Substitutions in a minibinder against a Pseudomonadota oxidoreductase

The target is an oxidoreductase from Pseudomonadota, or possibly one domain of it: MDILVNNSGVYEFASIDEITEEHFYRLFNINVLGTLLTTQAAAKHLGDGGSVINISSAVSRITPPNSAVYTGTKGAVDAITGSLARELGPRKIRVNAINPGLIETEGTKTANVVGSEMEQFIISQTPLGRSDQVQDIAPLAVFLASDDARWLTGETLIASDGLR

The starting binder has 64 residues: MKEKFKVITEDLRAEFKDHRHVIFNFEGENISVEVQVGGKVFKVEADNVKEAVEAFDELYEKYA

Computed backbone of the complex, before any changes:
Amino acid sequence: MDILVNNSGVYEFASIDEITEEHFYRLFNINVLGTLLTTQAAAKHLGDGGSVINISSAVSRITPPNSAVYTGTKGAVDAITGSLARELGPRKIRVNAINPGLIETEGTKTANVVGSEMEQFIISQTPLGRSDQVQDIAPLAVFLASDDARWLTGETLIASDGLR
Amino acid sequence: MKEKFKVITEDLRAEFKDHRHVIFNFEGENISVEVQVGGKVFKVEADNVKEAVEAFDELYEKYA
């Protein structure tokens, strides 16, 4: 096995007054535990020169309000990326994260993020003047999986048009 | 509204078609795994993380 991609994208926002145990466990069980369990399974088959790519989020750096659980899961994915990079490095397996900004997906539209005042604020703060698009992410993953990235492990690549 | 999350997976599949790759997708209640093993590509829908991992393990045991 050459490449593992963990694309954990459960998006739910709640204020501190609205957080529930069910909301916490659902997001953590998918975004954090899911990343660990899939990597645990794949690590049995990852060979020399293998590449693990975790889809995290720029929210781990932006830390917007009303997102403590979701942001927490992506902060955990960033930390796990670093820990596994050190653990798997002796096997010549690289582990990196891509941290996209706001992406138009089913999840973000369901949460009423796209087209919102929050989206307009994010766009106003970005040098490129738009939110991330799905097609902006795959080229970065290809780079991280390639030999051109052979010196990159434990990195979190913020791909949010400079928004941090 | 189109589900752009599936576009990430499809773009990655196209780019990694000549590599032995695995993609786990966990978007809301949509859980799937794509496994390229034994020269074939398998796509499996799963109800949860455990089932997605079990599907991966079974495909690798059978076709690796």

All structures and binding outcomes here are predictions, with no affinity measurements behind them.

The first variant makes V22→I in the starting binder, which serves as the reference until a variant outscores it. V22 sits on the binder's first strand, where its backbone hydrogen bonds to target I3 and V5 and its side chain meets target M1 and L4. The variant scores below the reference. Isoleucine keeps the backbone bonds but trades target M1 for A42, and its extra carbon may be awkward to fit beside the paired strands.

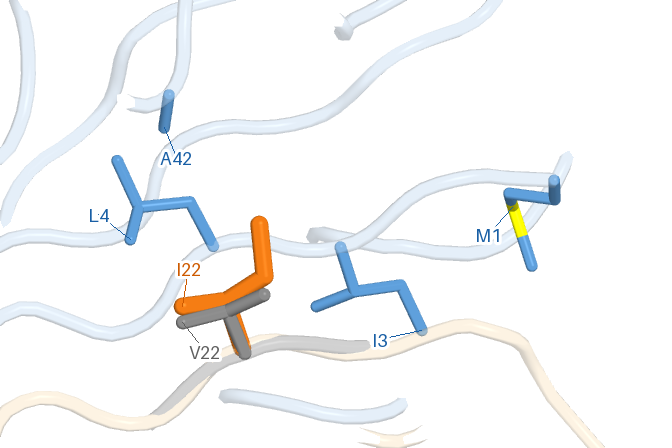
Binder V22→I beside target M1, I3, L4 and A42, with the old side chain gray, the new one orange and target residues blue. Dashes in these pictures mark polar contacts in a single prediction; the description keeps to bonds found in a majority of the models.

The next variant combines R20→K and E27→D on the same strand. Binder R20 touches target M1, makes backbone bonds with D2 and I3, and forms a salt bridge with D2, while binder E27 only grazes target E106 and G107. The pair is predicted to be tolerated, without gain, and is not kept. Lysine loses the salt bridge but retains the backbone bonds, and aspartate just brushes target V10. The salt bridge therefore seems dispensable.

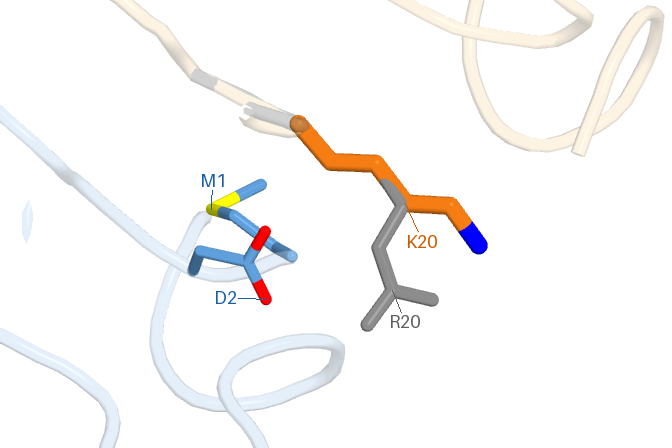
Binder R20→K with target M1 and D2.

R20→Y comes next, together with F26→I. Binder R20 lies against the start of the target chain, while F26 bonds through its backbone to target N7 and G9 and rests against S8, I30 and T38. By the model, this variant is less likely to bind. The backbone bonds survive, but tyrosine cannot form the salt bridge to target D2, and isoleucine falls short of target T38. Losing the ring at 26 is a plausible cause, although the tyrosine may also contribute.

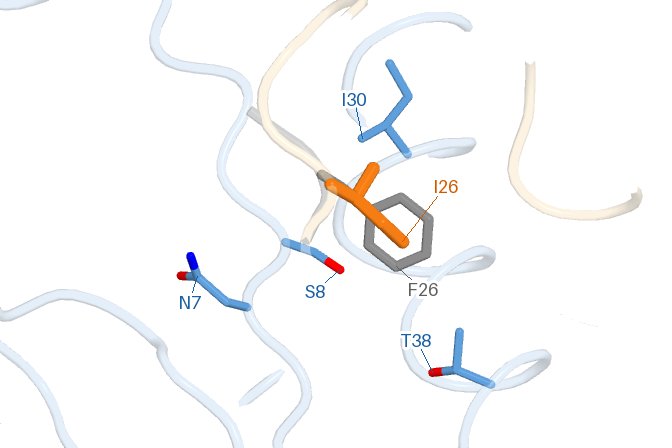
Binder F26→I with target N7, S8, I30 and T38.

V22→A shortens the binder side chain that touches target M1 and L4. The variant scores above the reference and takes its place. Alanine gives up both side-chain contacts and keeps the backbone bonds to target I3 and V5. Elsewhere, binder H21 now meets target I3, and binder D57 forms a salt bridge with target K44. That bridge also appeared with isoleucine at 22, so it is unlikely to explain the gain alone. More probably, a small side chain lets the strands settle together comfortably.

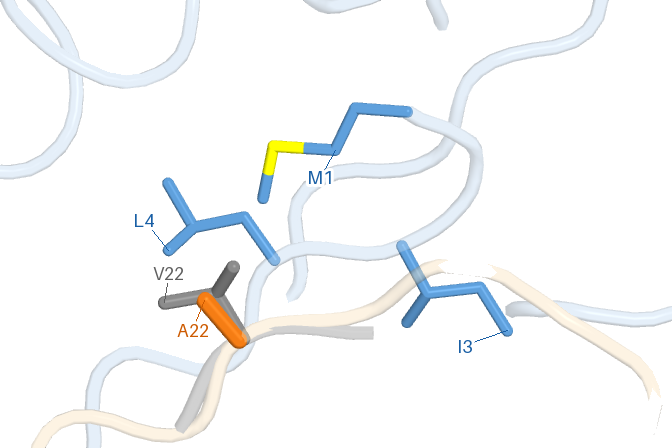
Binder V22→A with target M1, I3 and L4.

With A22 in place, F24→L alters the middle of the binder strand. F24 pairs its backbone with target V5 and N7 and sets its ring against L4, on a target strand, and T38, on a target helix. The substitution is predicted to be severely damaging. Leucine keeps the backbone bonds and the T38 contact but loses target L4. Hydrophobic character alone seems insufficient here, as spanning strand and helix may take the reach of a phenyl ring.

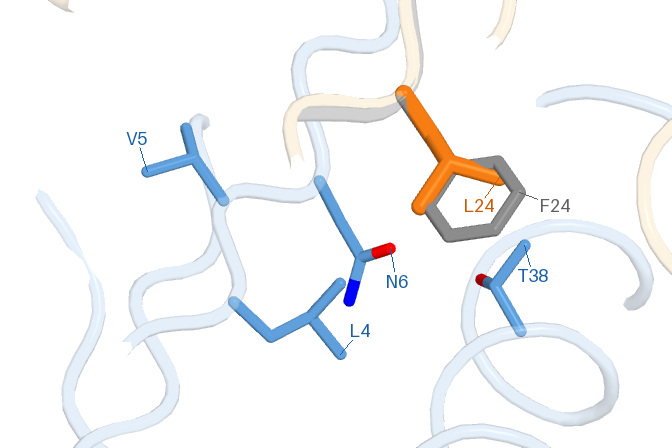
Binder F24→L with target L4, V5, N6 and T38.

Another variant pairs F24→M with F26→A. In the reference, binder F24 touches target L4 and T38, and binder F26 covers target S8, I30, G34 and T38. The result scores below the reference. Methionine misses target L4, and alanine's side chain reaches only target S8. Since the backbone bonds persist, lost nonpolar contact is the likely cost, though it cannot be divided between the two positions.

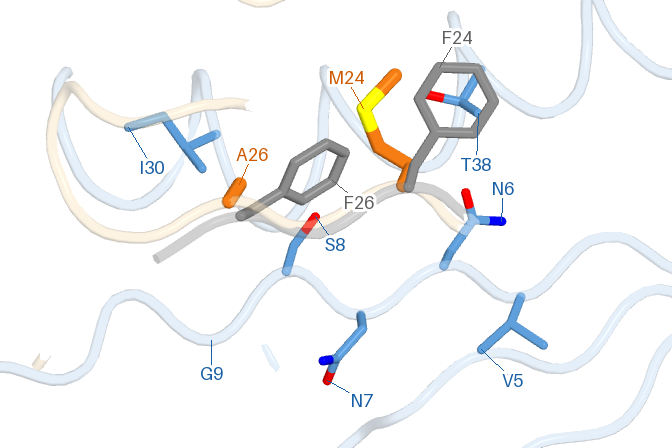
Binder F24→M and F26→A with target V5, N6, N7, S8, G9, I30 and T38.

F24→W is then combined with D57→S, changing the ring that meets target L4 and T38 and the aspartate on the binder's second helix that pairs with target K44. The model rates binding as less likely. Tryptophan touches target T38 but not L4, and serine gives up the salt bridge for a faint contact with target A41. Either change could be responsible, but every replacement of F24 has lost target L4, which suggests that phenylalanine's particular shape matters.

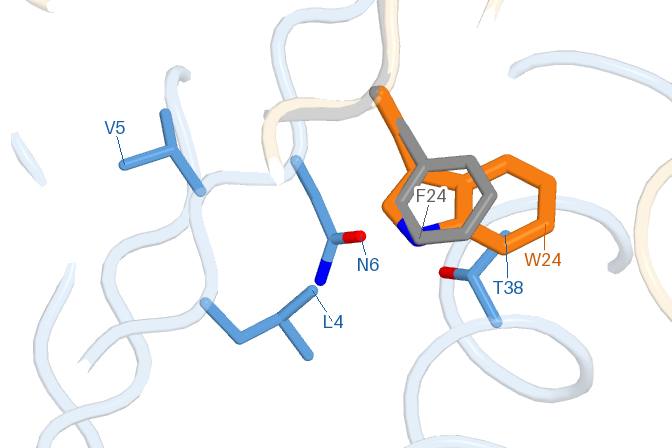
Binder F24→W with target L4, V5, N6 and T38.

On the binder's first helix, D11→E lengthens an acidic residue that scarcely reaches target A138. The variant scores level with the reference, so D11 stays. Glutamate makes fuller contact with A138, presumably through its extra methylene, but this appears to add little.

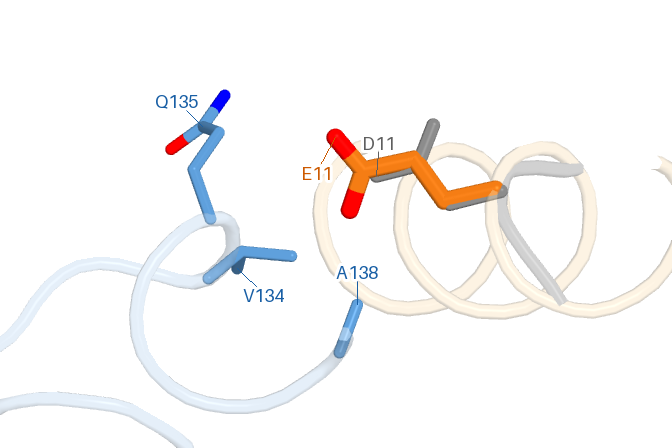
Binder D11→E with target V134, Q135 and A138.

V53→W and F56→L both fall on the binder's second helix. V53 touches target L37 and T38, and F56 lies against target M1, A41, A42 and H45. Together the substitutions are predicted to be damaging. Tryptophan exchanges target T38 for A41, leucine loses target H45, and binder V49 parts from target L37. Redistributing bulk in this way may spoil the fit between the helices, though neither substitution is tested alone.

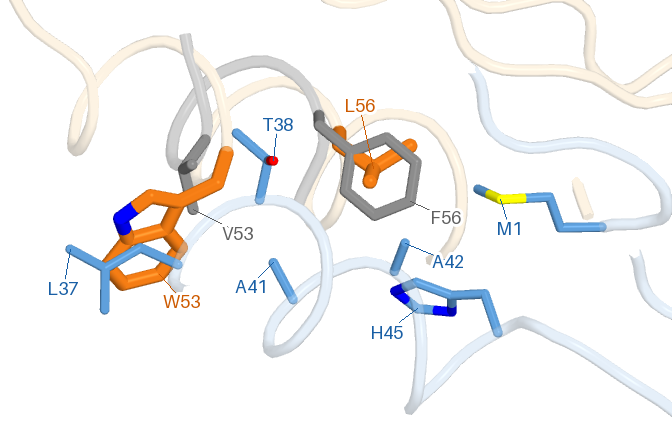
Binder V53→W and F56→L with target M1, L37, T38, A41, A42 and H45.

The following variant carries A22→W and Y60→I. Binder A22 contributes only backbone bonds to target I3 and V5, while Y60, on the second helix, touches target M1 and H45. It scores below the reference. Tryptophan reaches target D2, A42, H45 and L46, and isoleucine keeps only H45. However, binder R20 loses its backbone bonds to target D2, and binder H21 leaves target I3. The large ring probably pries apart the end of the strand pairing, at a cost its new contacts do not repay.

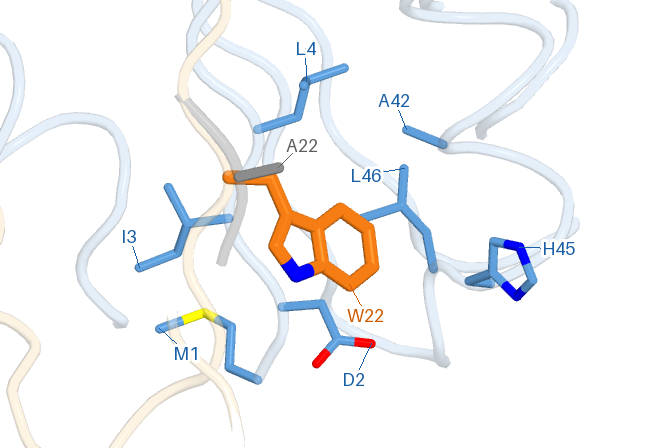
Binder A22→W with target M1, D2, I3, L4, A42, H45 and L46.

R20→K returns, now alongside H21→F. Binder R20 touches target M1 and makes backbone bonds with D2 and I3, and binder H21 leans on target I3. This variant is more likely to bind, by the model, and becomes the reference. Both new residues keep the same partners, so the contacts alone do not explain the gain. Because R20→K brought no benefit in its earlier pairing, a reasonable inference is that phenylalanine suits the nonpolar target I3 better than histidine does.

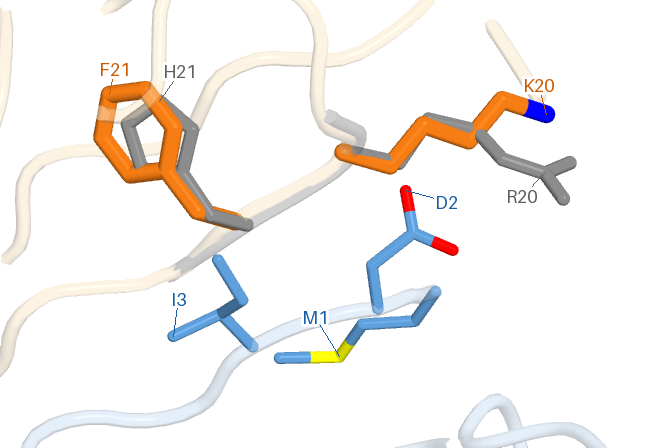
Binder R20→K and H21→F with target M1, D2 and I3.

F5→W enlarges a residue on the binder's first helix that has no consistent target contact in the current reference. The substitution is predicted to be neutral and is not carried forward. Tryptophan does reach target N7, but laying a ring against this polar residue apparently offers little.

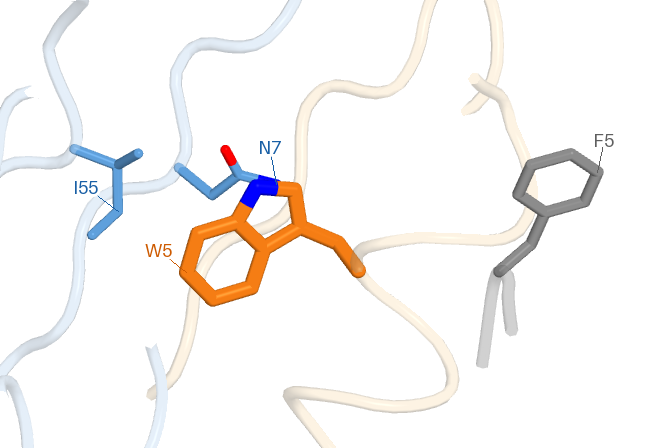
Binder F5→W with target N7 and I55, the old binder superimposed on the new pose.

On the second helix, V53→I is paired with Y60→I. Binder V53 meets target L37 and T38, and binder Y60 meets target M1 and H45. The variant scores about the same as the reference, which stands. Binder I53 preserves valine's contacts, as might be expected of a similar branched side chain, and I60 retains only target H45. This tolerance at 60 supports the view that tryptophan at 22 caused the earlier decline.

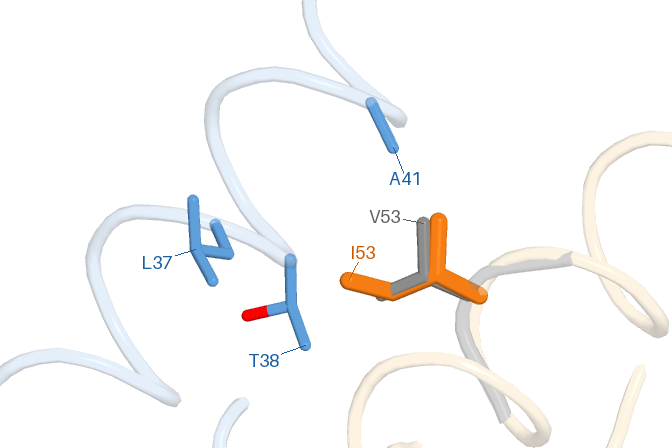
Binder V53→I with target L37, T38 and A41.

K4→L and V7→A change neighbouring turns of the binder's first helix, where K4 forms a salt bridge with target E104 and V7 touches target V134. The pair is predicted to be advantageous, and both substitutions enter the reference. Leucine gives up the salt bridge to lie against target V134 and I137, while alanine still reaches V134. New hydrogen bonds link binder M1 to target N7 and binder E3 to the backbone of target E106. Leucine plausibly suits this nonpolar patch, with alanine making room for the helix, but their separate contributions are unknown.

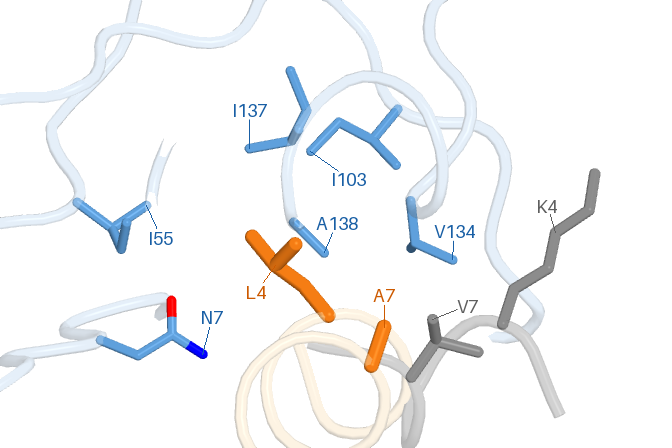
Binder K4→L and V7→A with target N7, I55, I103, V134, I137 and A138, the old binder superimposed on the new pose.

I8→N is next combined with K20→Y. Binder I8 now nestles among target V5, I55, A138 and A141, and binder K20 makes backbone bonds with target D2 and I3. Binding becomes less likely, by the model. Tyrosine keeps those bonds, but asparagine touches only target V134. The binder shifts, losing the new hydrogen bonds at its N terminus and bringing its F5 against target S57, Y70 and L102. A polar amide is probably ill suited to the hydrophobic site, although tyrosine at 20 has now appeared in two unfavorable variants and may share the blame.

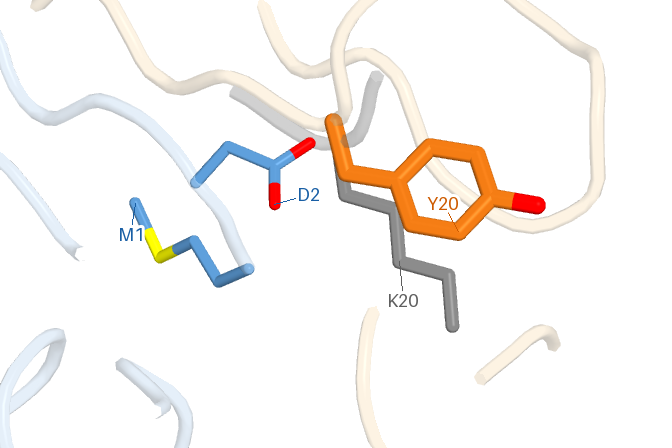
Binder K20→Y with target M1 and D2.

F16→W changes the loop after the binder's first helix, where F16 sits among target I3, V142, A145 and S146. The variant scores below the reference. Tryptophan touches the same residues, and binder L12 gains target I3, so the contacts offer no clear explanation. The larger ring may simply fit less well.

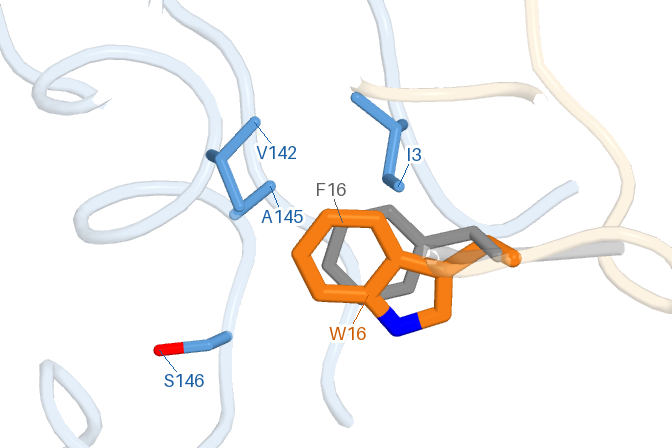
Binder F16→W with target I3, V142, A145 and S146.

F16→S puts a small polar residue in place of that same ring beside target I3, V142, A145 and S146. This too is predicted to be damaging. Serine makes no lasting contact with the target, and among other rearrangements binder A7 loses target V134 and binder I8 loses target I55. Taken with the tryptophan result, this suggests a site best filled by a nonpolar group of about phenylalanine's size.

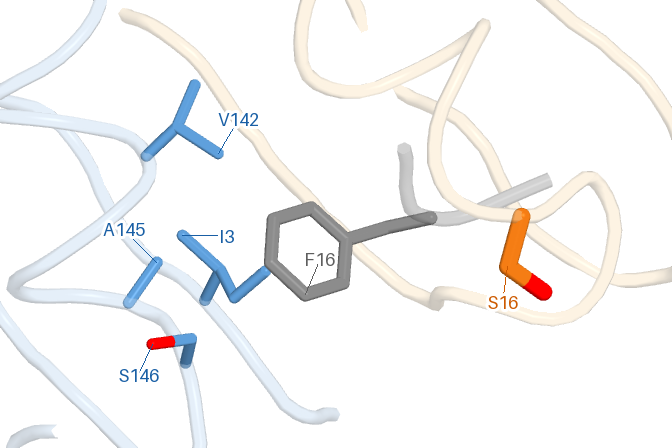
Binder F16→S with target I3, V142, A145 and S146.

D11→E and Y60→I are now tried together. In this reference, binder D11 touches target V142, while binder Y60 contacts target M1 and H45 and hydrogen bonds to the backbone of that methionine. The combination is predicted to be tolerated but brings no gain, and the reference is unchanged. Glutamate stays on target V142, and isoleucine keeps only target H45. The tyrosine's hold on target M1 seems expendable, perhaps partly because binder K20 now touches that residue.

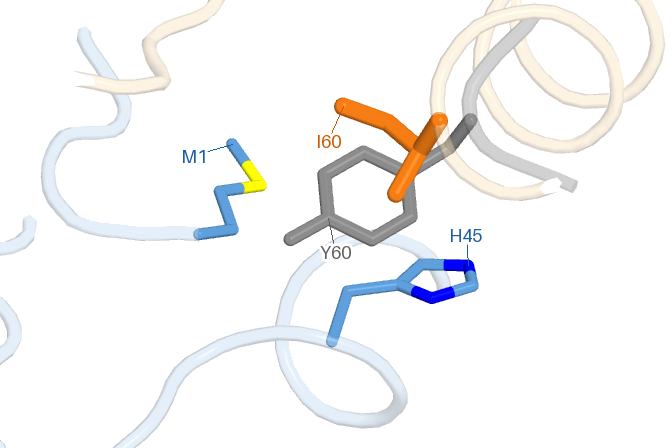
Binder Y60→I with target M1 and H45.

A22→R is combined with V49→L. Binder A22 pairs through its backbone with target I3 and V5, and V49, on the second helix, touches target G34 and L37. The variant scores far below the reference. Arginine forms a salt bridge with target D2 and reaches A42, but binder K20 loses its backbone bonds to D2, and leucine loses target G34. As with tryptophan, bulk at 22 appears to disrupt the strand pairing, though the change at 49 may add to the damage.

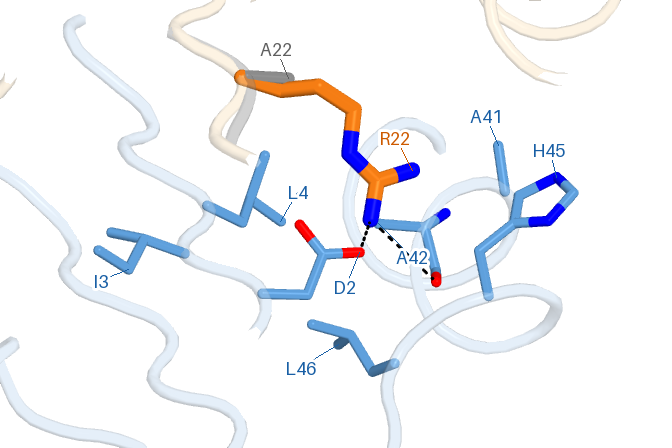
Binder A22→R with target D2, I3, L4, A41, A42, H45 and L46.

The best design overall carries K4→L, V7→A, R20→K, H21→F and V22→A, and by the model it is far more likely to bind than the starting binder.

Its sequence is: MKELFKAITEDLRAEFKDHKFAIFNFEGENISVEVQVGGKVFKVEADNVKEAVEAFDELYEKYA

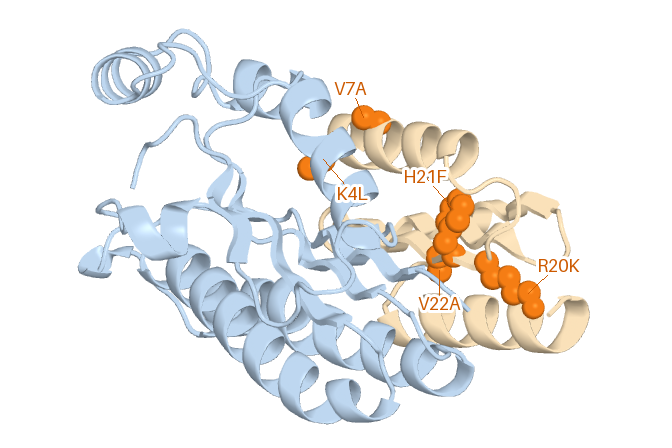
The final complex, with the target pale blue, the binder pale orange and the side chains that differ from the start shown as orange spheres.

Against this target, the predictions favor a binder strand, residues 20 to 26, whose backbone pairs with target D2 through N7. Along it they prefer a small alanine at 22, phenylalanine at 24 to span target L4 and T38, and probably phenylalanine at 21 against target I3 and at 26 against target I30 and T38. Lysine or arginine serves at binder position 20.

On one side of the strand, the predictions favor nonpolar binder residues L4, I8 and F16, together with a small A7, against the target surface that includes V134 to A145. On the other, binder V49, valine or isoleucine at 53, and F56 cover the target helix from G34 to H45, although most of these helix preferences rest on paired substitutions. Binder positions 5, 11, 27 and 60 tolerate the changes tried. The predictions argue against bulk at 22, replacing the phenylalanines at 16 and 24, polar residues at 8 or 16, and any new contact or salt bridge that comes at the expense of the backbone pairing.